# Designing a helical minibinder against a bacterial STAS/SEC14 domain-containing protein

The starting design is a 90-residue minibinder that lays its second and third helices against a largely helical face of a bacterial STAS/SEC14 domain-containing protein. All structures and outcomes described here are model predictions, and none is an experimental measurement.

Target sequence: MPIKYSVSDDGHFINAVASGLVTAQEFIEYELAHAVDKRIRTPLYELLVIEPGAFRQIATEDISRVIEQRMDLPEPPVTHHCAIVVAESDYHAWDLAKFYEGMFRLHYPEVVIVFADPVTARIWLGMEKD

Starting binder sequence: SRRAERLLERQARELEELLEESRRAAERGDVREIRRLFRRMIRALFEYKRLARGDPETQERIFLIFERAFYTILGNFEEAEEIAERRRRR

Computed backbone of the complex, before any changes:
């Protein structure tokens, strides 16, 4: 089941939901979509909600492959913040998201943070204002 | 197999050298160098996996060795960030 996402009217915000059963190919395609989706603008603020069980087929190697493929693309030094929301009880997805967070911290220019709470994630991205 | 063990030994030696380079870069606060070393680690990971094509057991071992090295270089990067930040504050 592909990761369904929407892009805000100004192109700076992505809301994505991974549900059902996401294949490794669908995950990699989503992660690389930022290079081809012409609606997307930088600086980019991305919210990815992983529903319980949706990532049970994804492995840390798939995350490493995304990094490898992105290293060959020219990327500008601009802000890309990604909040990943995962239920703490989904231990597999939690571990994957933490690995993703660490891998991307070394891979400039994207900052990834894992949250259990979607409200806090939206605040960090600047989606929830006073 | 003997070929698989030689490949894993070569990977381990290359990663050991990369991690020592990253430790020295961390002492200098050189975050850019550690990122460059990380890119080399990723390219090497997939080259070793290609050399082990058709051998899924060895491919899994290649990734596990990489994964341990990844956490070490991440720690070195965090130290480098702290040192670089202190220098900017003066």
């Amino acid at each position: 089941m592909p990761i369904k996402y929407s892009v805000s009217d100004d192109g700076h915000f992505i809301n994505a939901v991974a549900s059902g059963l996401v294949t490794a190919q669908e995950f990699i395609e989503y992660e690389l979509a930022h290079a081809v989706d012409k609606r997307i603008r930088t600086p980019l603020y991305e919210l990815l909600v992983i529903e319980p069980g949706a990532f049970r087929q994804i492995a840390t190697e798939d995350i490493s492959r995304v990094i490898e493929q992105r290293m060959d693309l020219p990327e500008p030094p601009v802000t890309h913040h990604c909040a990943i929301v995962v239920a703490e009880s989904d231990y597999h997805a939690w571990d994957l998201a933490k690995f993703y967070e660490g891998m991307f911290r070394l891979h400039y220019p994207e900052v990834v943070i894992v949250f259990a709470d979607p409200v806090t994630a939206r605040i960090w991205l600047g989606m929830e204002k006073d | 197999s003997r070929r698989a063990e030689r490949l894993l030994e070569r990977q381990a030696r290359e990663l050991e050298e990369l991690l020592e380079e990253s430790r020295r870069a961390a002492e200098r606060g050189d975050v850019r160098e550690i990122r460059r070393l990380f890119r080399r680690m990723i390219r090497a990971l997939f080259e070793y996996k290609r050399l082990a094509r058709g051998d899924p057991e060895t491919q899994e071992r290649i990734f596990l060795i990489f994964e341990r090295a990844f956490y070490t270089i991440l720690g070195n990067f965090e130290e480098a960030e702290e040192i670089a930040e202190r220098r900017r504050r003066r």

At the centre of the interface, the binder's Phe38, Ile42, Phe66, Phe70, Leu74 and Phe77 cover a mostly nonpolar patch formed by the target's Ile67, Met71, Phe99, Gly102, Met103 and Leu106. Binder Phe46 lies along target Ser64, Arg65 and Glu68, and binder Phe63 rests against target Thr60 and Glu61. Charged pairs line the rim: binder Lys49 meets target Glu61, binder Arg43 meets target Asp72, and binder Glu78 and Glu81 meet target Arg105.

Every mutation is in the binder. Each variant is built on and compared with the current lead, the best design up to that point.

## p.Arg35Val/p.Leu45Phe/p.Phe77Tyr

The first variant, p.Arg35Val/p.Leu45Phe/p.Phe77Tyr, brings a large predicted loss of affinity and cannot be placed reliably on the target. In the current lead, binder Arg35 hydrogen-bonds to the backbone of target Arg105 and leans on target Tyr108. Binder Leu45 only grazes target Ser64, while binder Phe77 covers target Leu106. Valine cannot donate that side-chain bond, and the other mutations add bulk or a hydroxyl, so any of them could contribute.

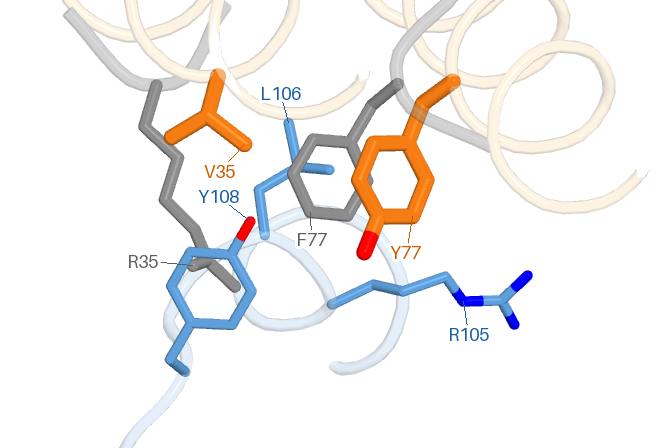
Close-up of p.Arg35Val/p.Phe77Tyr with target Arg105, Leu106 and Tyr108, showing old side chains in gray, new ones in orange and target residues in blue. Each close-up shows one of several predicted models, with close polar atoms joined by dashes; the discussion ignores those that don't recur across predictions.

## p.Phe46Asn/p.Phe66Leu/p.Phe70Val

With p.Phe46Asn/p.Phe66Leu/p.Phe70Val, predicted affinity falls steeply, and no dependable binding arrangement emerges. The binder gives up the Phe46 ring along the target's Ser64 to Glu68 stretch, the Phe66 ring on target Met103, and the Phe70 ring spanning target Phe99, Gly102, Met103 and Leu106. The smaller replacements probably leave too much of this surface uncovered.

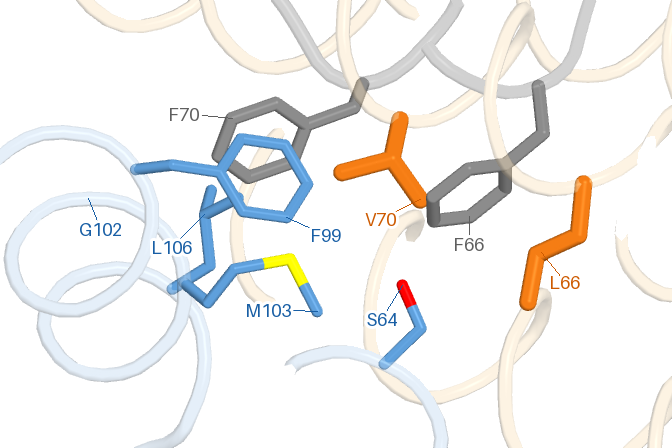
Close-up of p.Phe70Val/p.Phe66Leu with target Ser64, Phe99, Gly102, Met103 and Leu106.

## p.Phe77Leu

The single mutation p.Phe77Leu gives a clear predicted loss. Like the ring it replaces in the binder's third helix, leucine contacts target Leu106. It also reaches target Arg105, and binder Ile73 now meets target Leu106. These added contacts do not explain the decline, though the broader aromatic face may simply fit better.

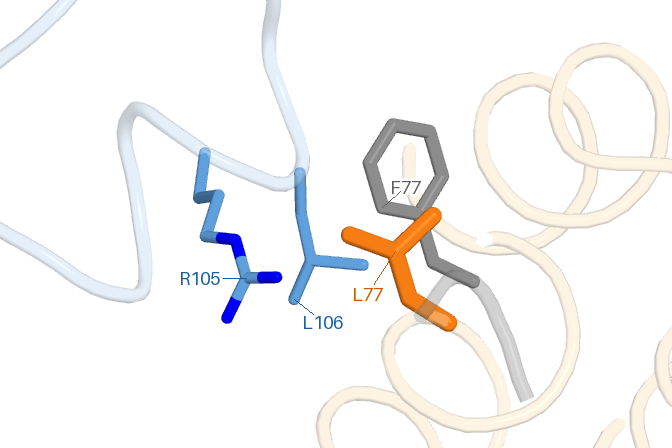
Close-up of p.Phe77Leu with target Arg105 and Leu106.

## p.Ile62Leu

For p.Ile62Leu, predicted affinity is essentially unchanged, and the current lead stays. Neither isomer makes a lasting contact with the target from this third-helix position. Binder Lys49 loses its packing against target Glu61, apparently at little cost.

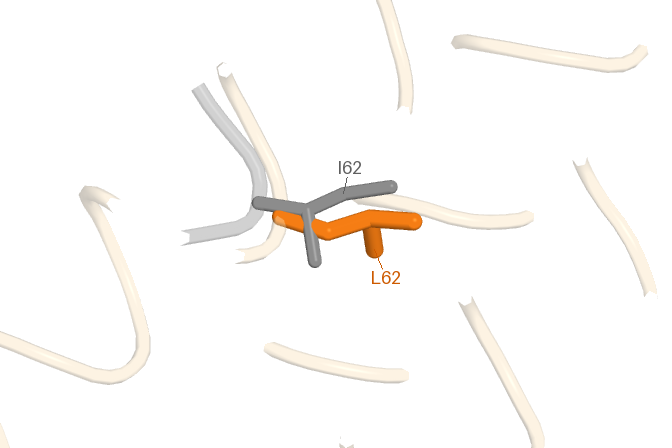
Close-up of p.Ile62Leu, with no target residue near enough to be drawn.

## p.Arg35Phe/p.Phe46Trp/p.Lys49Glu

Combining p.Arg35Phe/p.Phe46Trp/p.Lys49Glu produces a large predicted loss and leaves the binder's position uncertain. Phenylalanine cannot make the hydrogen bond from binder Arg35 to the target backbone, and tryptophan needs more room than binder Phe46. The charge reversal at binder position 49 would also replace a salt bridge to target Glu61 with a pair of like charges. That repulsion is plausible but is not tested alone.

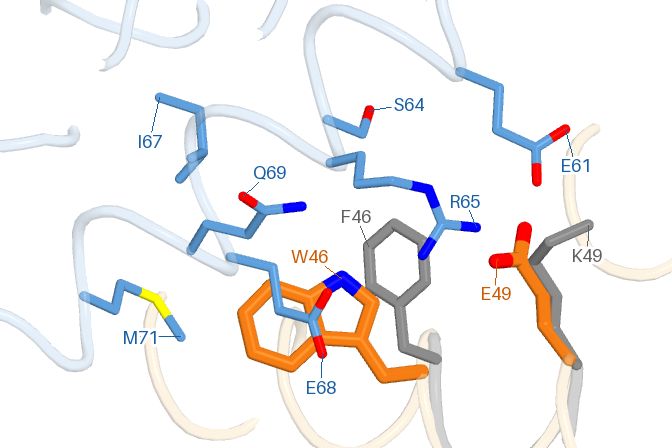
Close-up of p.Phe46Trp/p.Lys49Glu, laid onto the earlier design's pose, with target Glu61, Ser64, Arg65, Ile67, Glu68, Gln69 and Met71.

## p.Phe38Leu

When p.Phe38Leu is made alone, predicted affinity falls sharply and the complex is no longer modelled with confidence. In the current lead, this second-helix ring sits against target Met103 and Leu106. Leucine is also hydrophobic but is smaller and branched, which suggests that the site needs the reach or flat shape of the ring.

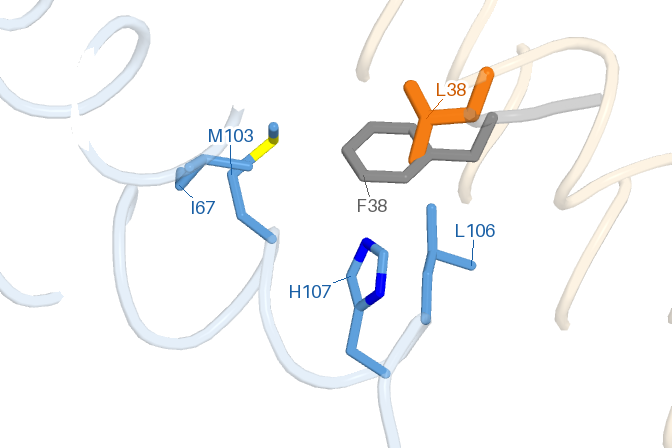
Close-up of p.Phe38Leu with target Ile67, Met103, Leu106 and His107.

## p.Arg39Lys

The mutation p.Arg39Lys leaves predicted affinity about level and is not kept. Binder Arg39, in the second helix, lies against target Met71, whereas lysine keeps the positive charge but only brushes that methionine. The arginine's packing therefore seems to contribute little.

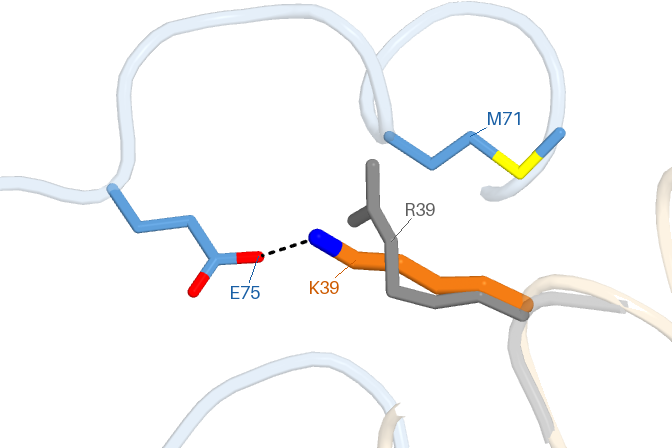
Close-up of p.Arg39Lys with target Met71 and Glu75.

## p.Arg39His

At the same position, p.Arg39His yields a clear predicted gain and becomes the current lead. Histidine preserves the contact with target Met71 and adds a hydrogen bond to target His107. Its compact polar ring appears to serve both neighbours in a way that arginine and lysine do not. The gain comes even though binder Arg35 loses its bond to the backbone of target Arg105.

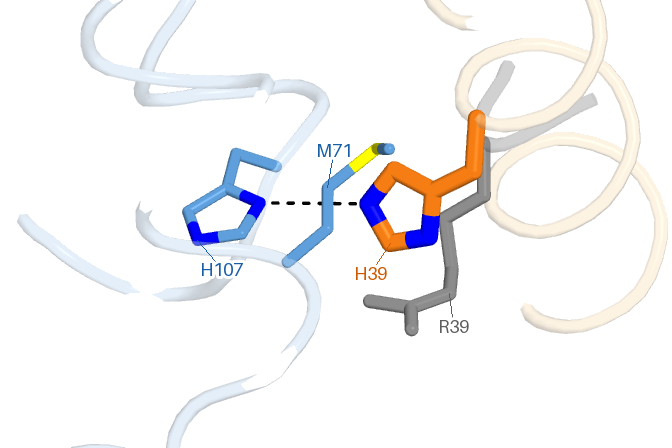
Close-up of p.Arg39His with target Met71 and His107.

## p.Arg35Leu/p.Leu74Ala/p.Phe77Tyr

On this background, p.Arg35Leu/p.Leu74Ala/p.Phe77Tyr causes a severe predicted loss, with no trustworthy placement on the target. In the current lead, binder Arg35 bonds to the backbone of target Leu106 and touches target His107. Binder Leu74 covers target Gly102 and Leu106, and binder Phe77 also meets Leu106. All three mutations thus disturb the surroundings of one target leucine, and their effects may add up.

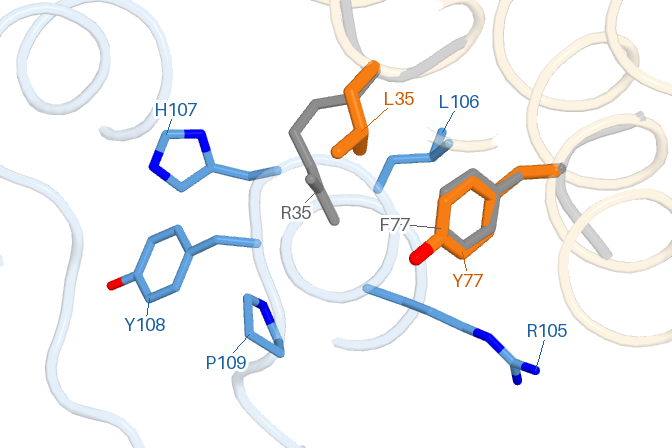
Close-up of p.Arg35Leu/p.Phe77Tyr, laid onto the earlier design's pose, with target Arg105, Leu106, His107, Tyr108 and Pro109.

## p.Phe63Asn/p.Leu64Arg/p.Glu78Asp

With p.Phe63Asn/p.Leu64Arg/p.Glu78Asp, predicted affinity rises substantially, and all three third-helix mutations are carried forward in the current lead. Binder Asn63 hydrogen-bonds to target Glu61, where phenylalanine merely rested on that residue and Thr60. Binder Glu67 now lies more closely against target Thr60, while binder Lys49 loses packing against target Glu61. Binder Asp78 keeps the salt bridge to target Arg105, and binder position 64 has no persistent target contact before or after. An amide may suit this polar edge better than a ring, but no variant isolates its contribution.

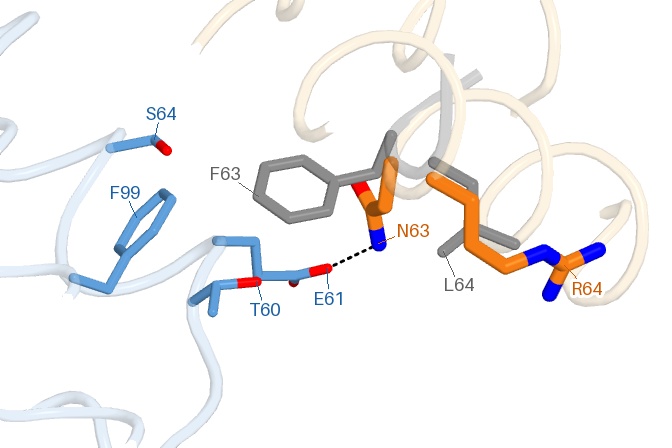
Close-up of p.Phe63Asn/p.Leu64Arg with target Thr60, Glu61, Ser64 and Phe99.

## p.Phe46Ile/p.Tyr71Phe/p.Glu81Asp

The variant p.Phe46Ile/p.Tyr71Phe/p.Glu81Asp shows a large predicted loss. Binder Ile46 still reaches target Glu68 but leaves Ser64 and Arg65, and the shorter binder Asp81 no longer pairs with target Arg105. Either ring at binder position 71 only skims target Phe99. Binder Ile42 and Phe66 also lose contact with target Ile67 and Met103, respectively, suggesting that the central interface loosens.

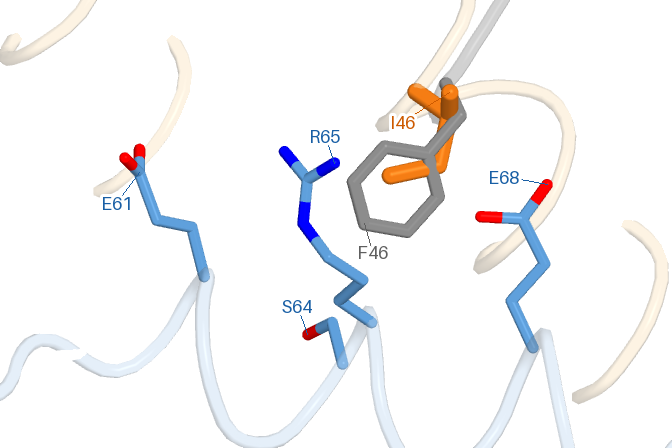
Close-up of p.Phe46Ile with target Glu61, Ser64, Arg65 and Glu68.

## p.Phe70Leu

On its own, p.Phe70Leu makes predicted affinity fall steeply. Leucine retains target Phe99 and Met103 but misses Gly102 and Leu106. Binder Asn63 also loses its hydrogen bond to target Glu61, although binder Lys49 regains packing there. Glycine has no side chain and so leaves a shallow hollow on a helix, which the phenyl ring probably fills better.

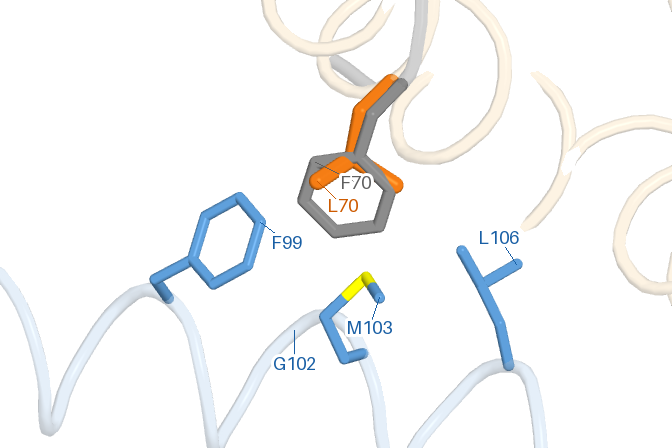
Close-up of p.Phe70Leu with target Phe99, Gly102, Met103 and Leu106.

## p.Ile42Val/p.Phe46Gly/p.Phe77Leu

The three mutations p.Ile42Val/p.Phe46Gly/p.Phe77Leu together bring a large predicted loss. Binder Val42 keeps target Ile67, Glu68 and Met71 as partners, and binder Leu77 keeps target Arg105 and Leu106. Binder Gly46, however, has only a faint contact with target Glu68, and glycine tends to destabilize helices. This is the most visible change, but p.Phe77Leu was unfavourable alone in an earlier background and may share the blame.

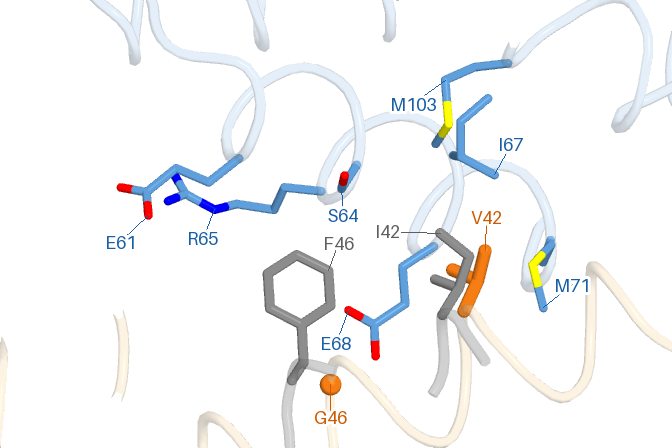
Close-up of p.Ile42Val/p.Phe46Gly with target Glu61, Ser64, Arg65, Ile67, Glu68, Met71 and Met103.

## p.Arg43Ser/p.Tyr71Gln/p.Asp78Ser

For p.Arg43Ser/p.Tyr71Gln/p.Asp78Ser, predicted affinity falls far below that of the current lead. The binder loses the contact of Arg43 with target Met71, the light touch of Tyr71 on target Phe99 and the salt bridge from Asp78 to target Arg105. None of the replacements engages the target consistently, and the bond from binder Asn63 to target Glu61 also disappears. Peripheral contacts thus appear to matter collectively.

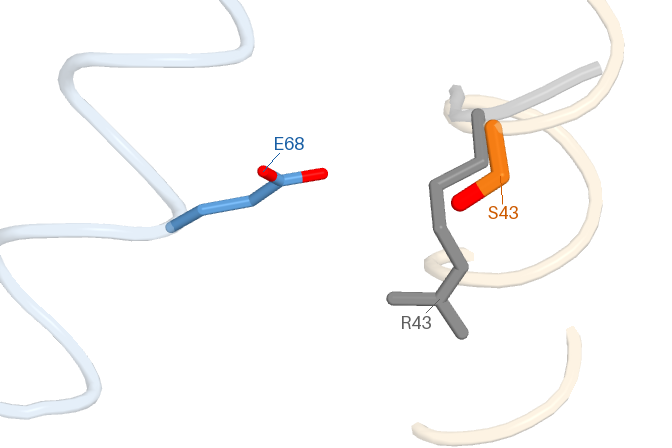
Close-up of p.Arg43Ser with target Glu68, the old binder laid onto the new pose.

## p.Phe66Tyr/p.Glu67Ser/p.Phe77Gln

Introducing p.Phe66Tyr/p.Glu67Ser/p.Phe77Gln leads to a large predicted loss and an unresolved binding geometry. Tyrosine adds a hydroxyl where binder Phe66 meets target Met103, and serine may be too short to reproduce the hydrogen bond from binder Glu67 to target Thr60. Glutamine removes the binder ring lying on target Arg105 and Leu106. Added polarity over the nonpolar patch is one possible cause.

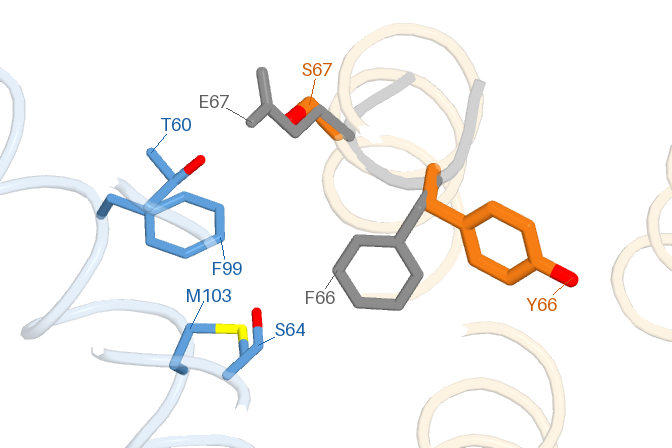
Close-up of p.Glu67Ser/p.Phe66Tyr, laid onto the earlier design's pose, with target Thr60, Ser64, Phe99 and Met103.

## p.Phe38Asn/p.Phe46Ile/p.Phe70Ser

With p.Phe38Asn/p.Phe46Ile/p.Phe70Ser, the predicted loss is large, and no credible complex is obtained. In the current lead, binder Phe38 contacts target Ile67, Met103, Leu106 and His107, with binder Phe70 and Phe46 covering the surface on either side. The result agrees with the single mutations at binder positions 38 and 70, where even leucine is a poor substitute.

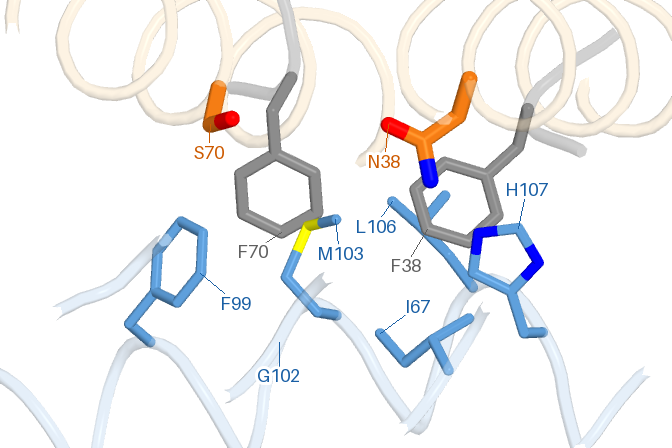
Close-up of p.Phe38Asn/p.Phe70Ser with target Ile67, Phe99, Gly102, Met103, Leu106 and His107.

## The resulting design

The best design overall carries p.Arg39His/p.Phe63Asn/p.Leu64Arg/p.Glu78Asp. Its interface is modelled with confidence, and its predicted affinity is far above that of the starting design.

Final binder sequence: SRRAERLLERQARELEELLEESRRAAERGDVREIRRLFHRMIRALFEYKRLARGDPETQERINRIFERAFYTILGNFDEAEEIAERRRRR

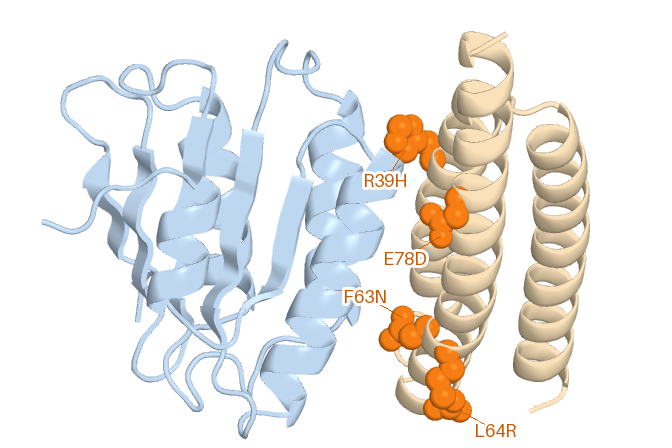
The whole final complex, with the target in pale blue, the binder in pale orange and side chains that differ from the start as orange spheres.

## What this target asks of a binder

The predictions favour an aromatic centre over target Met103 and Leu106. Binder Phe38 and Phe70 have the strongest support, since leucine at either position brings a large predicted loss, and Phe77 is preferred by a smaller margin. Binder Phe46, Phe66, Ile42 and Leu74 complete the hydrophobic surface and are best retained, although they are changed only in combinations.

At the rim, the predictions favour polar side chains that reach a specific partner. Binder His39, lying on target Met71 and bonding to target His107, is the one gain traced to a single mutation. Binder Asn63 opposite target Glu61 is favoured as part of a set with Arg64 and Asp78. The final interface also pairs binder Lys49 with target Glu61, binder Glu67 with target Thr60, and binder Asp78 and Glu81 with target Arg105, while binder Arg35 and Arg43 lie along target Tyr108 and Met71, respectively.

The changes to avoid are shrinking the central rings or making them polar and, more tentatively, shortening rim residues until they miss their partners or placing an acid opposite target Glu61.